Scientist: The target is a bacterial polymerase nucleotidyl transferase domain-containing protein: MSELRARTEAELKTILDELVNNVQPIFGESLKKVILFGSYARGDFDAESDIDVMLLVNEDEAELNKYSDTLSDLLVLIDLKYDVLIADIVQDYSKFNKFINVLPFYQHVQNEGVVIYEQ

The starting nanobody is: QVQLQESGGGLVQAGGSLRLSCAASGNIDGLRAMGWYRQAPGKEREFVAGILKSGLALYADSVKGRFTISRDNAKNTVYLQMNSLKPEDTAVYYCAVLVNRRNVGLGRHLYWGQGTQVTVSS

Structure prediction before any mutation:
Amino acid sequence: MSELRARTEAELKTILDELVNNVQPIFGESLKKVILFGSYARGDFDAESDIDVMLLVNEDEAELNKYSDTLSDLLVLIDLKYDVLIADIVQDYSKFNKFINVLPFYQHVQNEGVVIYEQ
Amino acid sequence: QVQLQESGGGLVQAGGSLRLSCAASGNIDGLRAMGWYRQAPGKEREFVAGILKSGLALYADSVKGRFTISRDNAKNTVYLQMNSLKPEDTAVYYCAVLVNRRNVGLGRHLYWGQGTQVTVSS
Repeated sequence: MSELRARTEAELKTILDELVNNVQPIFGESLKKVILFGSYARGDFDAESDIDVMLLVNEDEAELNKYSDTLSDLLVLIDLKYDVLIADIVQDYSKFNKFINVLPFYQHVQNEGVVIYEQ
Repeated sequence: QVQLQESGGGLVQAGGSLRLSCAASGNIDGLRAMGWYRQAPGKEREFVAGILKSGLALYADSVKGRFTISRDNAKNTVYLQMNSLKPEDTAVYYCAVLVNRRNVGLGRHLYWGQGTQVTVSS
């Protein structure tokens, strides 16, 4: 039980750096931005909080499914390695930008989010 | 909840080998990964090795080339073959399983067993 705890800022940076370094080869030049959001971005996280990330990928939404298995395997191994749960959302970059002022969820991600990678 | 039963620990001379095993049972729908952590006295728990249902494995740098993880999916059992053991491998080894149900409200934590002591004498 003493092993469960909220992640420090340094630990979070290590995990997110590993995430970014491993997703870049998956998406190549299509990966435009990675945004940390949710409780870790707001600073109100606890030991059971997910690490919420949005991956903005410059491909049509229909093309994004081809990455699902590879990304899922990567995230499960990172989750196991660091004893965390990464909750990812992969989104079409153009759609995010087009609807940022209309969709409340996109506004929340933009307003509270911390950009951890940007081309 | 998830029940984990480890076995295979013990005392061994440096350079020796041990094989750990761990069977998972209980509420294991959504089981994604199984693995091993270890904790030496006065130190934080550290990741040793993990394996997916597909057989894809990840190892800590300190054990690469010496330890091999494998799993029997039908028995929900994970194994850790530990070769070329060193005194610094001395620790309690914990079986770990990850239940990752992103779309369902099942627990998101790594579950651990009670641990098995591995002692490597010099």

How does it sit?

Colleague: Mostly against a target helix. Numbering each chain sequentially, binder R32 in CDR1 hydrogen-bonds to target S72, while CDR2 leucines 52, 56 and 58 cover target L77. The binder's framework residues Y37 and F47 meet target L80 and K81, and CDR3 reaches target D83 and L85. All structures and outcomes here are predicted, not measured.

Scientist: Is the I51F mutant, in CDR2, expected to keep, gain or lose binding?

Colleague: Likely to lose binding. I51 has no stable target contact, yet with phenylalanine there is no reliable pose. The larger ring may disturb the nanobody's own packing.

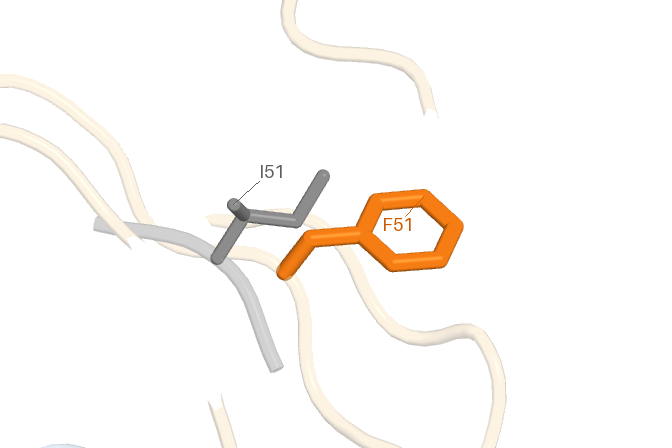
I51F, with no target residue within drawing range; close-ups show old side chains gray, new ones orange and target residues blue. In every panel, a dashed line is a polar contact in that particular model; some don't hold up in repeat predictions, and the text doesn't count them.

Scientist: Is binding lost with R102I in CDR3?

Colleague: No, it's predicted to be preserved. Neither side chain holds a lasting contact, although binder L98 now meets target V76. The starting design remains our reference, the best so far.

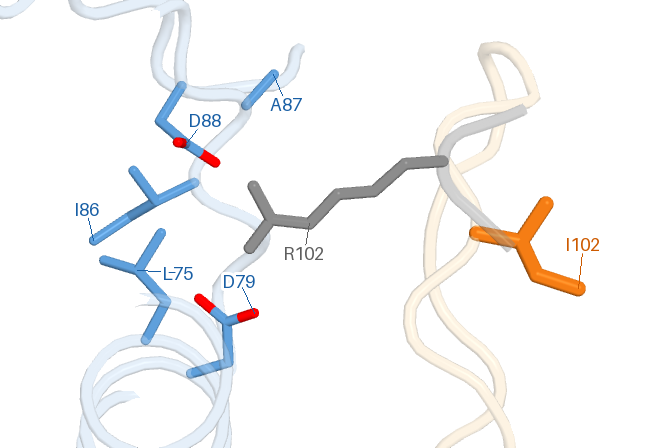
R102I near target L75, D79 and D88.

Scientist: Is binding preserved with L52V in CDR2 plus G107V in CDR3?

Colleague: Preserved and greatly improved, by prediction. V52 keeps target D73 and L77 but releases V76, while position 107 makes no consistent contact either way. Binder S54 and L56 also engage target D73. A shorter residue 52 may let CDR2 settle closer, but neither mutation can be credited alone. This mutant becomes the reference.

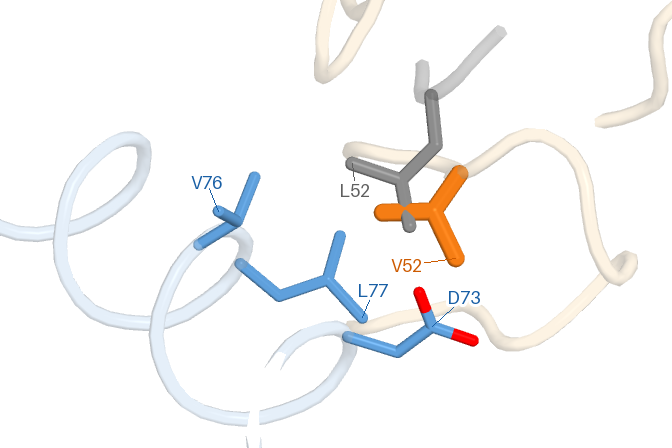
L52V beside target D73, V76 and L77.

Scientist: How does L56M in CDR2 change affinity?

Colleague: Probably raises it, so we carry it forward. Methionine lies against target D73, L74 and L77, as leucine does, and binder W112 gains contact with target S2. The flexible, unbranched chain may fit this largely nonpolar patch better.

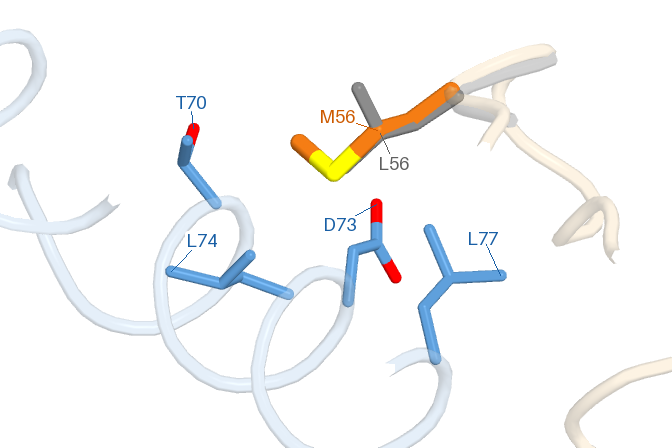
L56M among target T70, D73, L74 and L77.

Scientist: Should R108K in CDR3 keep, gain or lose binding?

Colleague: Likely to gain binding. Arginine forms a salt bridge with target D79, touches L85 and bonds to the I86 backbone, whereas lysine holds none of these. The pose shifts, adding a bond from binder R32 to the target's S72 backbone and bringing binder L58 against target E18 and I78. Releasing arginine perhaps permits better seating overall. This is the new reference.

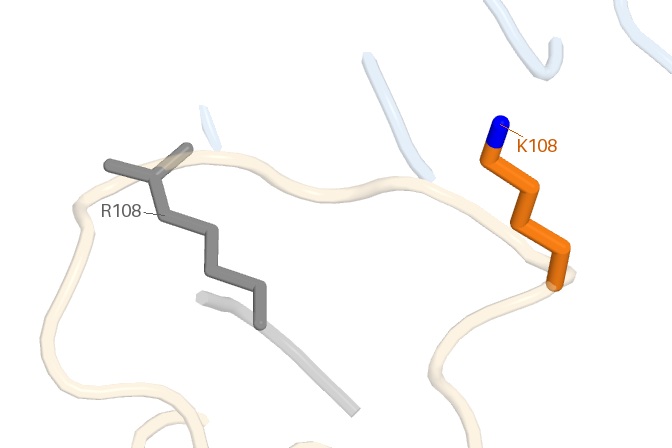
R108K, with the old binder overlaid on the new pose and no target residue within drawing range.

Scientist: Does R32L in CDR1 cost binding?

Colleague: Yes, predicted binding declines. Arginine hydrogen-bonds to target S72, pairs with D73 and rests on V76. Leucine keeps only the V76 contact, and the binder shifts, breaking its D61 salt bridge to target K81. Arginine's charged tip seems to anchor the pose.

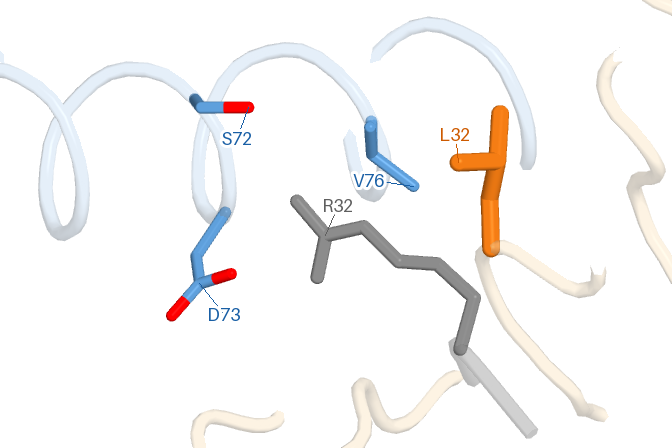
R32L beside target S72, D73 and V76.

Scientist: Does binding survive G105A with L110N, both in CDR3?

Colleague: It's predicted to be reduced, and the pose moves. Both positions let go of target L80: G105 loses a backbone hydrogen bond and L110 its nonpolar contact. Alanine may restrict the loop, and polar asparagine is a poor partner for leucine, but their effects can't be separated.

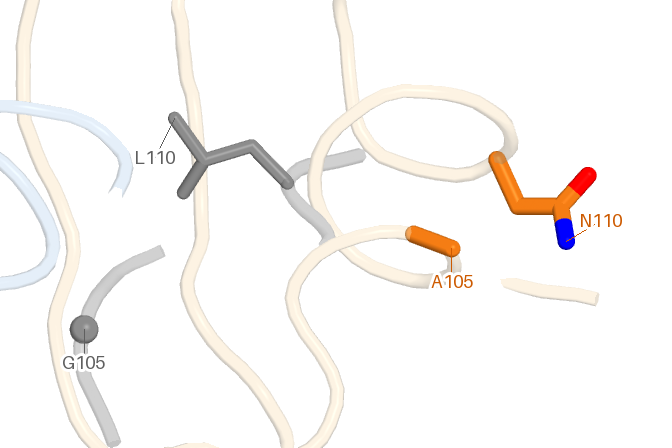
G105A and L110N, with the old binder overlaid on the new pose and no target residue within drawing range.

Scientist: What does R32N do to affinity?

Colleague: Probably lowers it. Like leucine, asparagine retains only target V76, and the binder repositions. Polarity alone seems insufficient: reaching target S72 and D73 apparently takes arginine's length and charge.

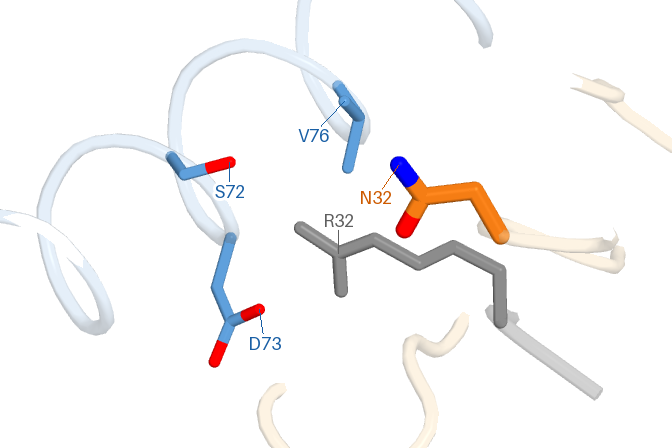
R32N beside target S72, D73 and V76.

Scientist: Would you expect A33Y in CDR1 to keep, gain or lose binding?

Colleague: Likely to keep it. Alanine only grazes target V76 and L80, while tyrosine presses against both and L77. However, binder F47 loses target L80 and the D61 salt bridge goes, possibly cancelling the benefit. The reference stays.

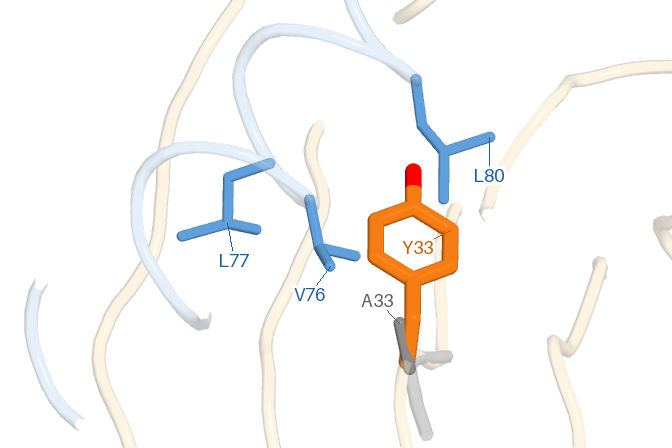
A33Y beside target V76, L77 and L80.

Scientist: Is binding lost with L110W?

Colleague: Yes, predicted binding falls sharply. Tryptophan still touches target L80, but the pose changes. Binder K108 gains a salt bridge to target D79, while V107 loses its hold on target D83 and R32 its bond to the S72 backbone. The ring is probably too bulky.

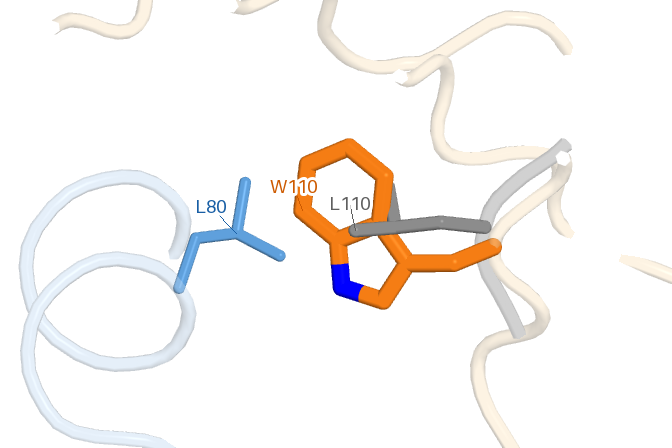
L110W beside target L80.

Scientist: Is binding maintained with A33G in CDR1 and L106A in CDR3?

Colleague: No, it's expected to weaken. Position 33 still just brushes the helix, while A106 keeps target L85 but loses L4. The binder shifts, breaking the R32 salt bridge to target D73. Added flexibility or reduced nonpolar contact could be responsible.

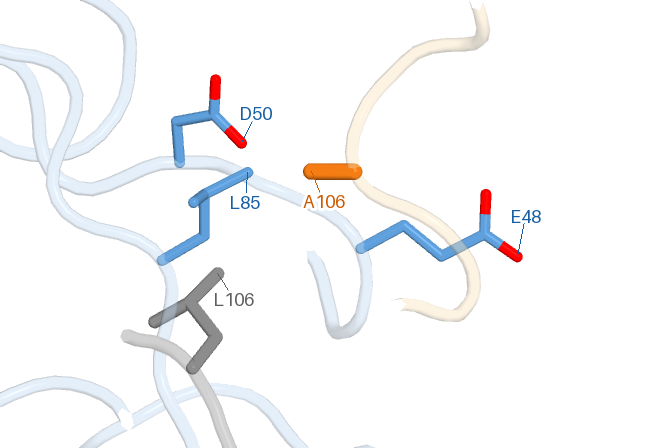
L106A near target E48, D50 and L85, with the old binder overlaid on the new pose.

Scientist: How do V52S and the CDR3 mutation N103S together change affinity?

Colleague: They probably lower it a great deal. S52 still meets target D73 and L77, but S103 loses asparagine's hydrogen bond to target S72. The pose slips, and binder R32 parts from D73. Either mutation might contribute.

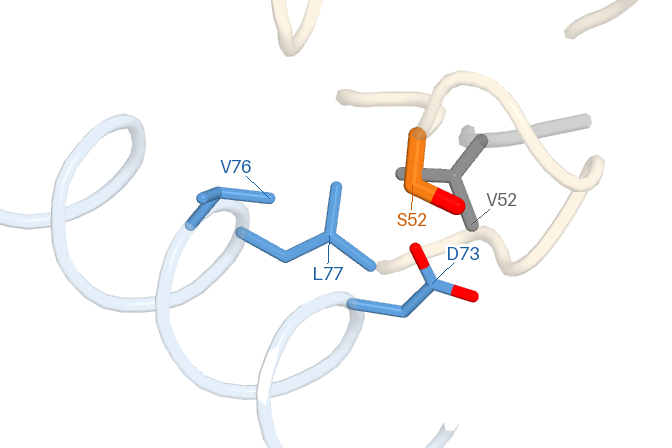
V52S beside target D73, V76 and L77.

Scientist: Is N103S alone expected to keep, gain or lose binding?

Colleague: Likely to keep it, leaving the reference unchanged. The bond to target S72 disappears, while binder V104 picks up target L4, E48 and L85. That points to V52S in the double mutant, perhaps because a hydroxyl suits target L77 poorly.

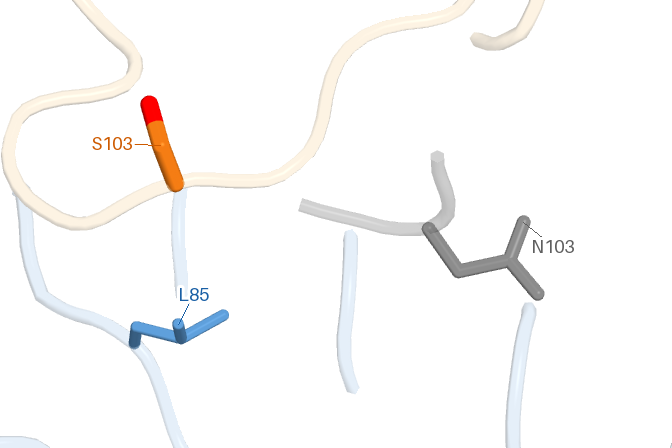
N103S near target L85, with the old binder overlaid on the new pose.

Scientist: Do L98F and L110P, both in CDR3, cost binding?

Colleague: No, it's predicted to hold, without displacing the reference. L98 only skims target V76, but F98 reaches target L80, which position 110 gives up. Phenylalanine may be compensating, though neither mutation is isolated.

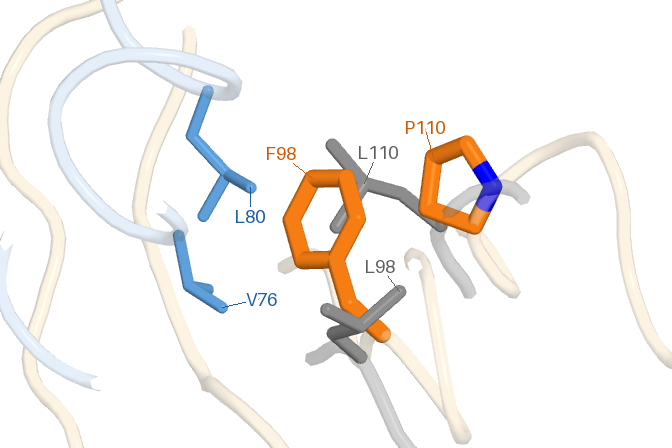
L98F and L110P near target V76 and L80.

Scientist: Is binding preserved in the L106N mutant?

Colleague: Yes, essentially preserved in the prediction, so the reference stands. Asparagine gives up leucine's fit against target L4 and L85, while the binder's G105 backbone bonds to target D79 and V107 meets target L80. The loop appears able to trade contacts.

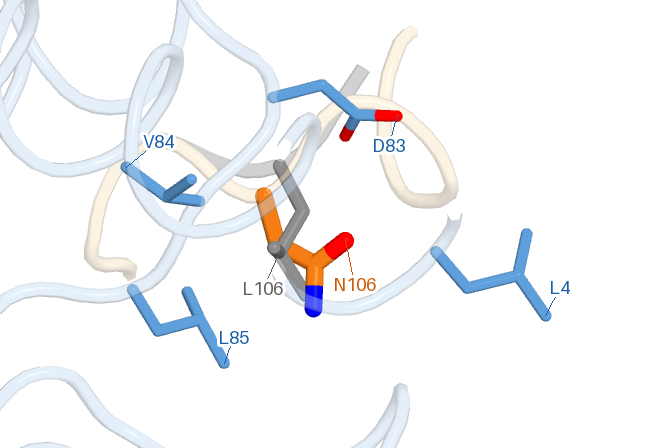
L106N near target L4, D83, V84 and L85.

Scientist: How does L58Q in CDR2 change affinity?

Colleague: Probably lowers it. Leucine contacts target E18, L77, I78 and K81. Glutamine hydrogen-bonds to E18 and keeps L77, but drops the other two. One polar bond apparently cannot replace that broad nonpolar cover.

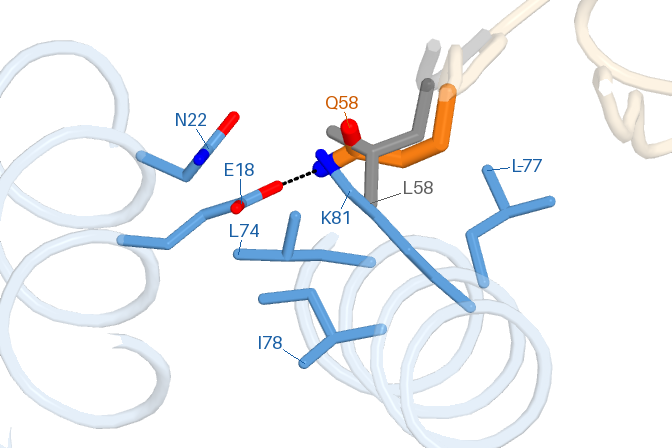
L58Q among target E18, L77, I78 and K81.

Scientist: Which design is best overall, and what does this target want?

Colleague: The reference carrying L52V, L56M, G107V and R108K, predicted to bind far better than the start, with a confidently modelled interface: QVQLQESGGGLVQAGGSLRLSCAASGNIDGLRAMGWYRQAPGKEREFVAGIVKSGMALYADSVKGRFTISRDNAKNTVYLQMNSLKPEDTAVYYCAVLVNRRNVGLVKHLYWGQGTQVTVSS

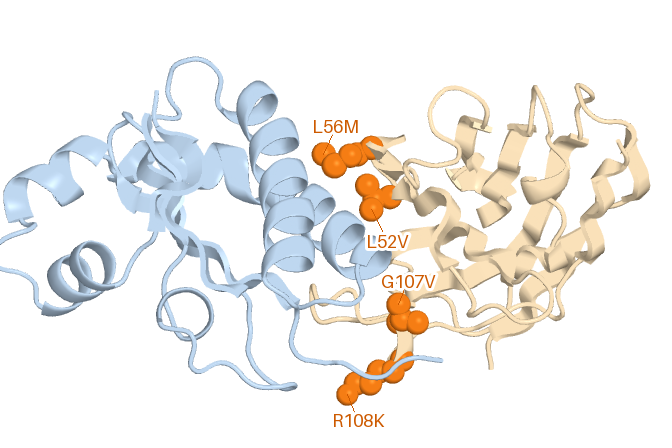
The final complex, with the target pale blue, the binder pale orange and side chains differing from the start as orange spheres.

Colleague: The predictions favor nonpolar cover over the target helix around L77: compact valine at binder position 52, flexible methionine at 56 and leucine at 58. They favor arginine at 32 to reach target S72 and D73, but lysine over arginine at 108. Binder S54 adds a bond to target D73, while Y37, F47, Y59, D61, G105 and L110 hold target L80 and K81, and V107 meets target D83. Binder positions 103 and 106 tolerate some change. The predictions argue against bulky rings at 51 and 110, shorter neutral residues at 32, and polar replacements at 58 and probably 52.